# A nanobody against an archaeal Roadblock/LC7 domain

A tyrosine on a β-strand, flanked by valine and threonine, is the landmark of this site on the Roadblock/LC7 domain-containing protein from a Thermoplasmatales archaeon. Loops and helices surround it with a mixture of hydrophobic and charged side chains. All structures and binding outcomes here are a model's predictions, and none is an experimental measurement.

Target sequence: MKSMTKNYKEILRELEMEKGVEGVFIVSRDGLPVYTNIENFHVEVFSAMVATILSSAEIAIDEIKGGVPKFVVIEGKNRKIVVGGAGPDYLIAVVTSPDVEFLDLMQKIGKELGKND

Starting nanobody: EVQLQASGGGLVQAGGSLRLSCAASGRTSSVLAMAWFRQAPGKEREFVTAIAVYEGSTSYTDSVKGRFTISRDNAKNTVYLEMNSLKPEDTAVYYCATSRSALVEDLGGEDDLDYWGQGTQVTVSS

Backbone model:
């Protein structure tokens, strides 16, 4: 399993401080929790489900020759979940209020967490 | 909101063994790793070992490799530290702690840990 870059703690802190971000998760592609900043949450179930969602999205877009997904966005009435890849071994999931626009930051963080440093 | 109860300390002769336990209770959903630190008299608290709760990977400080083994019982939310071939320099208060990060290679400082237990005394004589 590849290690994350040495800057990941600073980058996660930056994302956690973004307005409207309510939770940050790093999950292995196998669905195991790696990082979370939320204490009142069923981390095992959430981690397994977002890994499954991202894997399914990757398969779906590949079937129509769409490349790899930039992000998967799940828009609920009161919250969003944004899920994206973080290299070959990890994914990042962020829970936000409905009006948050942070996809560029999340893509930057996913790219940096996936680097082999 | 996480409570940690460390136990199993005591007095033992050099070359002996002890097994420490640390049970976690409360809101443990963000507990992704558990670690042992120790503090000898007059010294700063130092990292000993850690285990990732779900993945099971481990990290050890060099001075305990081959002598100490960390393990975990998922059903009991408990980690264990099996300490063998104990030396007088292992004498310390041993503290368990939790982290929201499962990256155990990065858990070397006190600032990397979220909740701490009260500690259990280990004394290795002669």
């Amino acid at each position: 399993m590849k290690s994350m870059t040495k800057n990941y703690k600073e980058i996660l802190r930056e994302l956690e401080m973004e307005k409207g971000v309510e939770g940050v998760f790093i999950v292995s592609r196998d669905g195991l929790p790696v990082y979370t900043n939320i204490e009142n949450f069923h981390v095992e179930v959430f981690s397994a489900m977002v890994a499954t969602i991202l894997s399914s999205a990757e398969i779906a877009i590949d079937e129509i020759k769409g490349g790899v997904p930039k992000f998967v966005v799940i828009e609920g009435k009161n919250r969003k979940i944004v899920v994206g890849g973080a290299g070959p071994d990890y994914l990042i999931a962020v829970v936000t209020s409905p009006d948050v626009e942070f996809l560029d930051l999340m893509q930057k963080i996913g790219k940096e967490l996936g680097k082999n440093d | 909101e996480v409570q940690l109860q460390a136990s199993g300390g005591g007095l033992v002769q050099a070359g002996g063994s002890l097994r420490l336990s640390c049970a976690a209770s409360g809101r443990t959903s963000s507990v992704l790793a558990m670690a042992w630190f120790r503090q000898a008299p007059g010294k700063e608290r130092e990292f000993v070992t850690a285990i990732a709760v779900y993945e099971g990977s481990t990290s050890y400080t060099d001075s305990v490799k081959g002598r100490f083994t960390i393990s975990r019982d998922n059903a009991k939310n408990t980690v264990y530290l099996e300490m063998n071939s104990l030396k007088p320099e292992d004498t310390a208060v041993y503290y368990c702690a939790t982290s929201r990060s499962a990256l155990v290679e990065d858990l070397g400082g006190e600032d990397d840990l979220d909740y701490w237990g009260q500690g259990t005394q280990v004394t290795v004589s002669s």

Numbering is sequential along each chain and follows no antibody scheme. At the start, the nanobody's CDR3 lies against that strand, with Arg100 and Ala102 making main-chain hydrogen bonds to target Thr36 and Val34, on either side of Tyr35. CDR1 meets the strand and the loop around target Glu39, while CDR2 reaches target Leu32, Pro33, Val43 and Glu44. Each round modifies the incumbent, the best design so far.

## Round 1: position 32

Changing binder leucine 32 to lysine makes the design far less likely to bind, by the model. This CDR1 leucine rests on target Pro33, Val34, Tyr35 and Thr36, and with lysine no reliable pose emerges. The probable cost is burying a charge against a largely nonpolar patch.

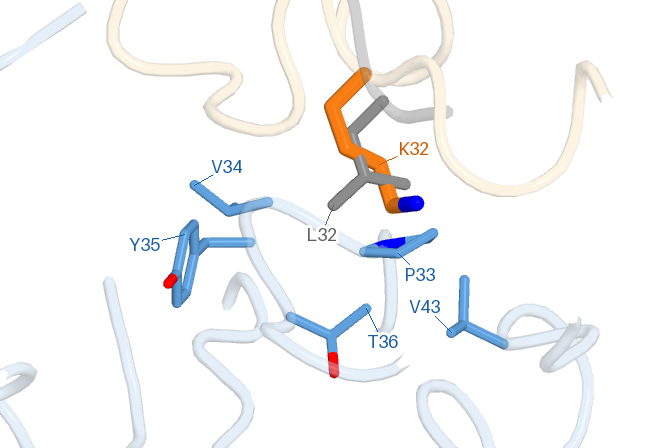
Binder leucine 32 (gray) to lysine (orange), with target Pro33, Val34, Tyr35, Thr36 and Val43 in blue. These views use one predicted model apiece and draw its polar contacts as dashes; only those that persist from model to model count as bonds in the text.

## Round 2: position 100

With arginine 100 to isoleucine in CDR3, predicted binding becomes much less likely. The arginine lies along target Tyr35, Thr36 and Asn37, whereas the variant cannot be placed with confidence. Isoleucine could make the same backbone bond, so the loss presumably concerns the side chain, now short and branched.

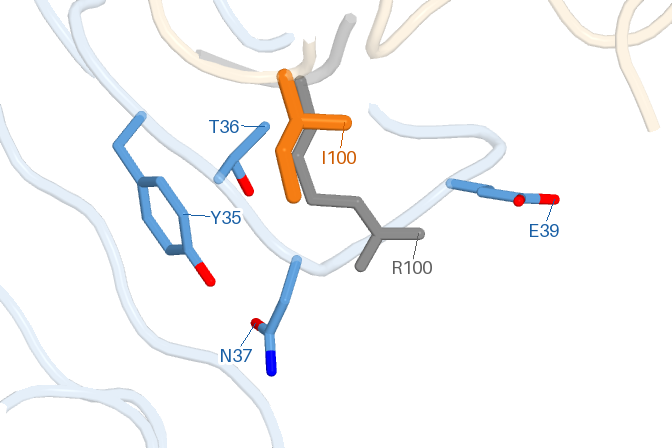
Binder arginine 100 to isoleucine, beside target Tyr35, Thr36 and Asn37.

## Round 3: position 32

Binder leucine 32 to tyrosine leaves the nanobody far less likely to bind in the model. No dependable pose replaces the leucine's packing on target Pro33 through Thr36. A rigid ring with a hydroxyl may be too large or too polar for this spot.

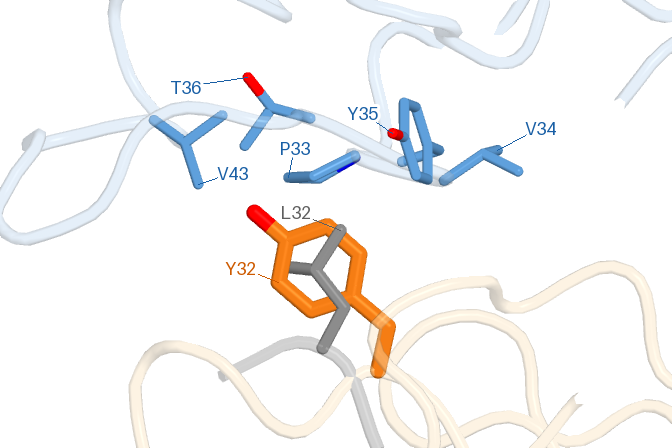
Binder leucine 32 to tyrosine, against target Pro33 through Thr36.

## Round 4: position 32

The model finds binder leucine 32 to isoleucine about as likely to bind as the incumbent. Isoleucine keeps target Pro33, Val34 and Thr36 but gives up Tyr35. Elsewhere CDR1 rearranges around target Ile38 and Glu39, and CDR3 sheds some packing. The position appears to suit a medium-sized aliphatic side chain, and leucine stays.

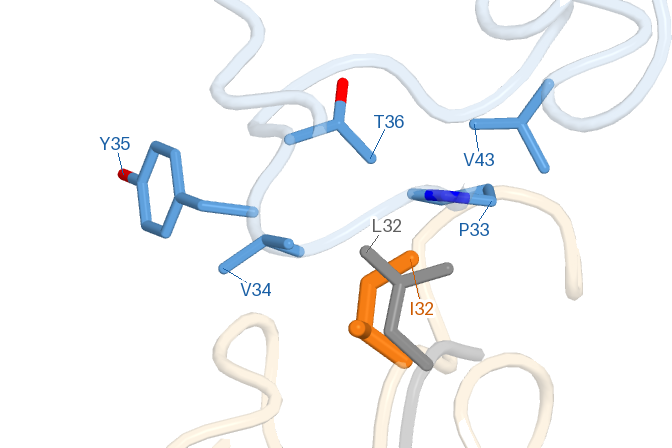
Binder leucine 32 to isoleucine, with target Pro33 through Thr36.

## Round 5: positions 100 and 112

Two CDR3 replacements, arginine 100 to serine and aspartate 112 to glutamine, lower the modelled likelihood of binding. Serine keeps the backbone pairing with target Thr36 and adds a hydrogen bond there, but does not reach Tyr35 or Asn37. Glutamine turns a salt bridge with target Lys9 into a hydrogen bond and packing. Either loss could be responsible.

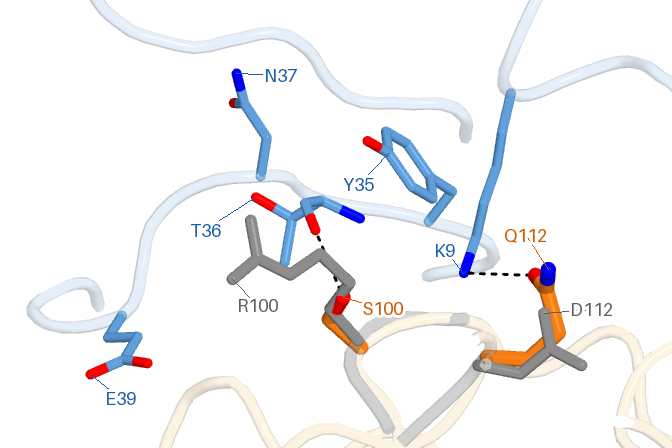
Binder arginine 100 to serine and aspartate 112 to glutamine, with target Lys9, Tyr35, Thr36 and Asn37.

## Round 6: positions 54 and 103

Tyrosine 54 to methionine in CDR2, together with leucine 103 to arginine in CDR3, gives a design predicted to be far less likely to bind. The tyrosine covers target Pro33, Val43 and Glu44, and the leucine sits among target Met4, Tyr8 and Val34. The variant has no trustworthy pose. A charge in that hydrophobic cluster is a plausible cause, but so is losing the ring.

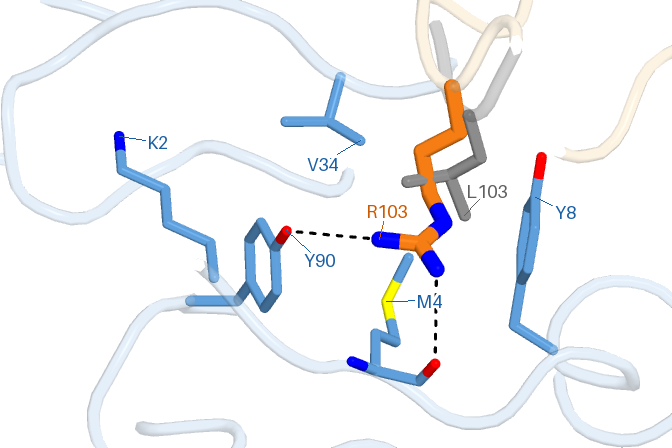
Binder leucine 103 to arginine, among target Met4, Tyr8 and Val34.

## Round 7: position 100

By the model, binding is less likely after changing binder arginine 100 to phenylalanine. The residue still touches target Tyr35 and pairs with the Thr36 backbone, but packing against Thr36 and Asn37 goes, as does the salt bridge from binder Asp112 to target Lys9. A ring seems unable to follow the strand as the long, flexible arginine does.

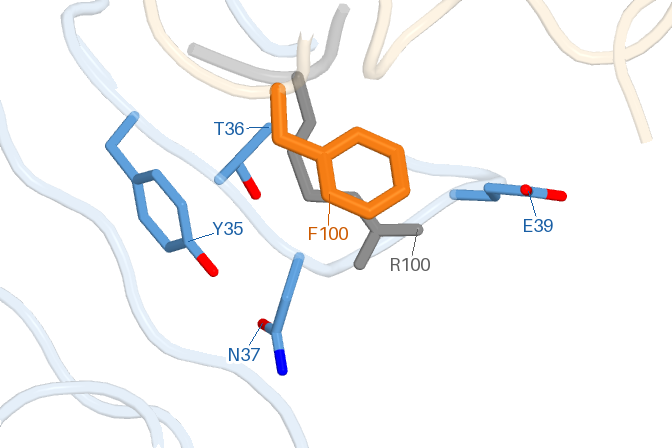
Binder arginine 100 to phenylalanine, near target Tyr35, Thr36 and Asn37.

## Round 8: position 101

Serine 101 to methionine in CDR3 makes the nanobody more likely to bind, by the model. Serine only grazes target Tyr8, Val34 and Tyr35, while methionine settles against Met4, Tyr8 and Tyr35, probably filling a hydrophobic gap between helix and strand. Binder Leu103 loses target Tyr8, but binder Leu32 gains target Val43 and binder Arg27 gains target Glu39. This design becomes the incumbent.

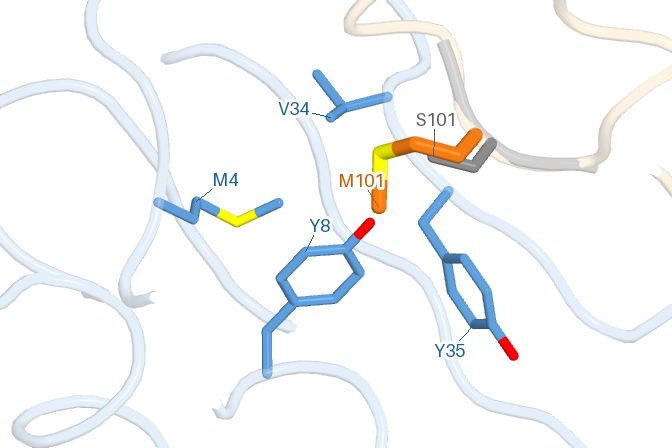
Binder serine 101 to methionine, with target Met4, Tyr8, Val34 and Tyr35.

## Round 9: positions 55 and 100

Combining binder glutamate 55 to tyrosine with arginine 100 to tyrosine sharply reduces the predicted chance of binding. In the incumbent, the CDR2 glutamate touches target Met1 and Leu32, and the arginine follows the strand. The variant gives no pose firm enough to interpret. Earlier rounds cast suspicion on position 100, though position 55 may contribute.

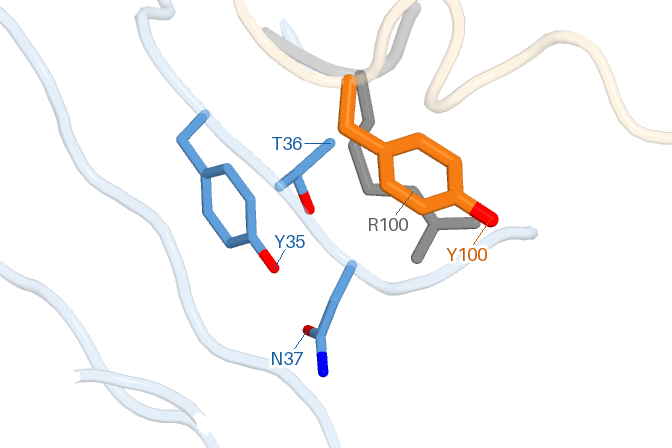
Binder arginine 100 to tyrosine, beside target Tyr35, Thr36 and Asn37.

## Round 10: positions 106 and 111

After aspartate 106 to glutamate and aspartate 111 to lysine, both in CDR3, modelled binding is about as likely as before. Residue 106 trades the incumbent's hydrogen bond to target Ser3 for contact with Tyr8. Residue 111 goes from brushing target Lys9 to bonding it through the binder's main chain, which needs no particular side chain. Neither replacement is kept.

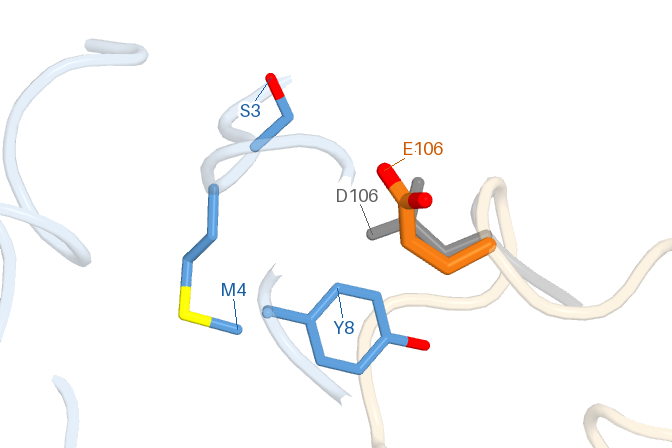
Binder aspartate 106 to glutamate, near target Ser3, Met4 and Tyr8.

## Round 11: position 54

Binder tyrosine 54 to asparagine yields a design the model considers less likely to bind. Asparagine retains target Pro33 but loses Val43 and Glu44. Binder Leu32 also comes away from target Thr36 and Val43, although binder Ser29 gains a bond to the target Phe41 backbone. The broad ring apparently bridges loop and helix, and may steady the neighbouring CDR1.

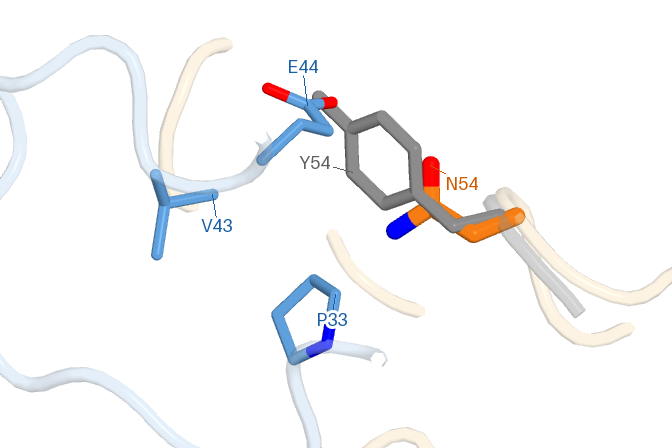
Binder tyrosine 54 to asparagine, with target Pro33, Val43 and Glu44.

## Round 12: position 111

Lengthening binder aspartate 111 to glutamate leaves the predicted likelihood of binding essentially unchanged. Both acids make only glancing contact with target Lys9, so the extra methylene seems to add nothing. Aspartate remains.

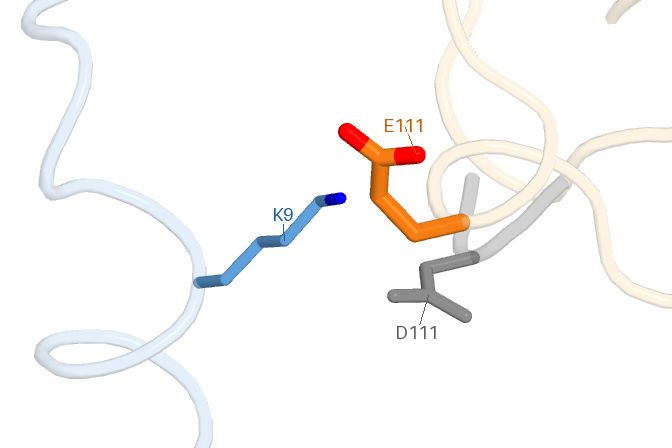
Binder aspartate 111 to glutamate, beside target Lys9.

## Round 13: positions 30 and 54

Serine 30 to tyrosine in CDR1, paired with tyrosine 54 to valine in CDR2, makes binding far less likely in the model. The new tyrosine lies against target Glu39 and hydrogen-bonds to it, where serine hardly made contact. Valine keeps target Pro33 and Glu44 but misses Val43, as asparagine did. Binder Leu32, Arg100 and Asp112 also lose their links to target Val43, Asn37 and Lys9, respectively. The losses are widespread and cannot be assigned to one replacement.

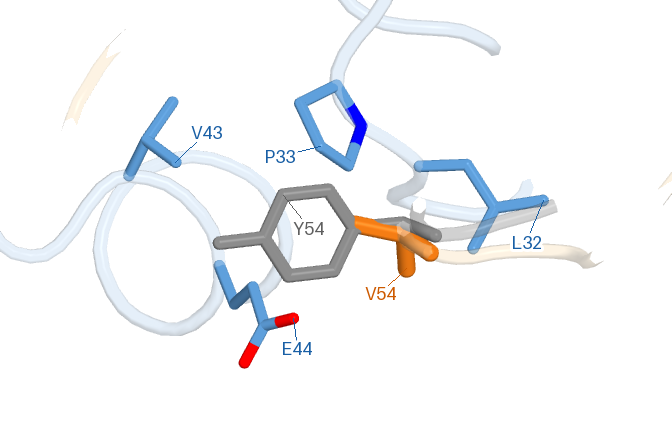
Binder tyrosine 54 to valine, with target Pro33, Val43 and Glu44.

## Round 14: position 102

When binder alanine 102 changes to tryptophan, the computed chance of binding falls steeply. Alanine sits against target Val34 and pairs with its backbone, and with tryptophan the model settles on no convincing arrangement. The indole probably cannot fit where the two main chains come so close.

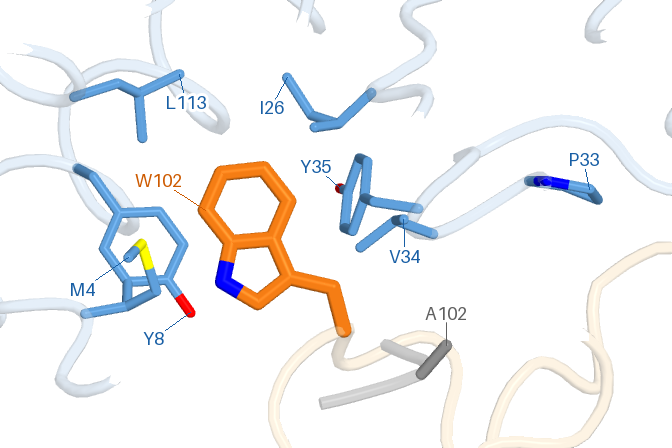
Binder alanine 102 to tryptophan, among target Tyr8, Pro33, Val34 and Tyr35.

## Round 15: position 102

With alanine 102 to glutamine, the nanobody is less likely to bind, by the model. Glutamine preserves the contacts with target Val34 and adds a hydrogen bond to the Pro33 backbone. Binder Arg100, however, loses its main-chain bond to target Thr36 while gaining a salt bridge to Glu39. Extra bulk here may disturb the strand pairing by more than new polar contacts repay.

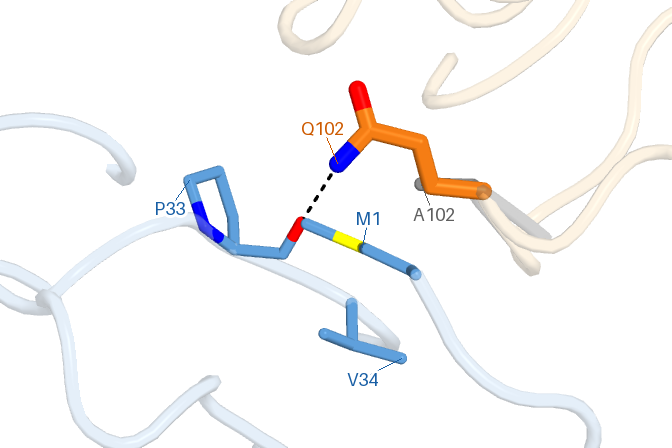
Binder alanine 102 to glutamine, near target Met1, Pro33 and Val34.

## Round 16: positions 101 and 115

Methionine 101 to tyrosine and tyrosine 115 to asparagine, both in CDR3, make predicted binding about equally likely. The new ring keeps target Met4 and Tyr8 and exchanges Tyr35 for Val34, suggesting room for another large side chain. Residue 115 loses a marginal contact with target Glu39. CDR1 gains hydrogen bonds to target Glu39 and Phe41, while binder Arg100 leaves target Asn37. The incumbent stands.

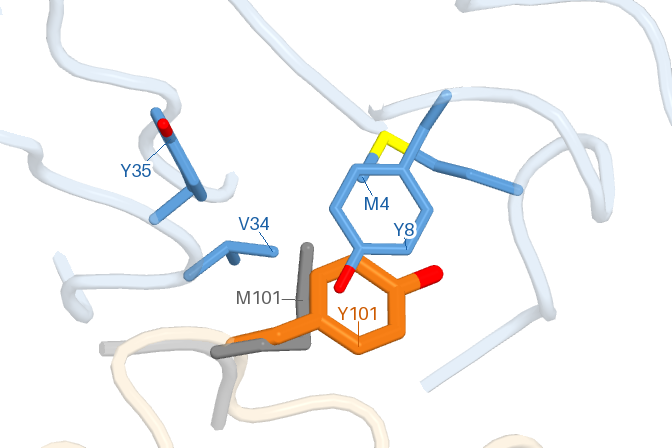
Binder methionine 101 to tyrosine, with target Met4, Tyr8, Val34 and Tyr35.

## Round 17: positions 55 and 115

Binder glutamate 55 to arginine, with tyrosine 115 to serine, raises the modelled likelihood of binding. Arginine gives up target Met1 but stays against target Leu32, adding a hydrogen bond to Ser28 and a salt bridge to Asp30. Binder Ser115 makes no lasting contact, and binder Ser30 gains a hydrogen bond to target Glu39. Turning an acid into a base near target Asp30 is the likeliest explanation, though it is not tested alone. Both replacements are kept.

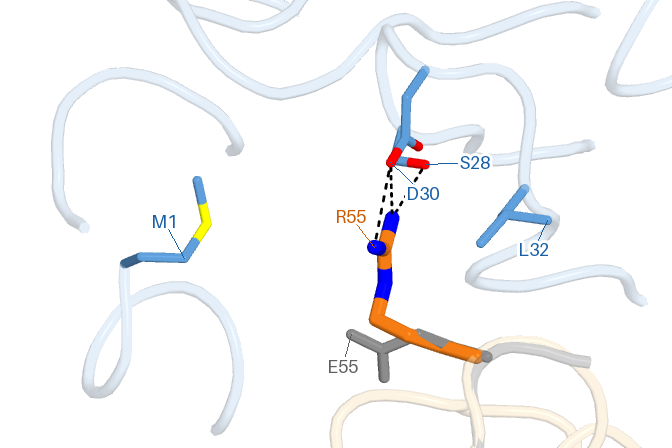
Binder glutamate 55 to arginine, with target Ser28, Asp30 and Leu32.

## The resulting design

The best design comes from round 17 and carries serine 101 to methionine, glutamate 55 to arginine and tyrosine 115 to serine. By the model, it is far more likely to bind than the starting nanobody, with moderate confidence in its interface.

Final sequence: EVQLQASGGGLVQAGGSLRLSCAASGRTSSVLAMAWFRQAPGKEREFVTAIAVYRGSTSYTDSVKGRFTISRDNAKNTVYLEMNSLKPEDTAVYYCATSRMALVEDLGGEDDLDSWGQGTQVTVSS

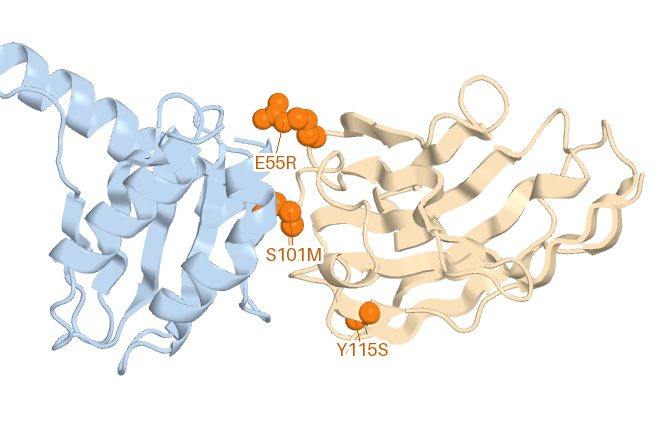
The final complex, with the target pale blue, the binder pale orange and side chains that differ from the start as orange spheres.

## What this target wants

The predictions favor a CDR3 whose backbone pairs with target Thr36 and Val34 through binder positions 100 and 102. They prefer a long, flexible arginine at 100 and a small alanine at 102. Between them, position 101 benefits from a large, mostly nonpolar side chain facing target Tyr8 and the strand, with binder Leu103 also resting on target Val34.

Around this core, the model favors leucine or isoleucine at binder position 32, and tyrosine at 54 spanning target Pro33, Val43 and Glu44. Arginine at binder position 55 appears to complement target Ser28 and Asp30, while binder Ser29 and Ser30 hydrogen-bond to the target's Glu39 loop. Binder positions 106, 111 and 115 seem tolerant of the replacements tried.

In the binder, the predictions argue against lysine or tyrosine at 32, a smaller residue at 54, giving up the arginine at 100, and added bulk at 102.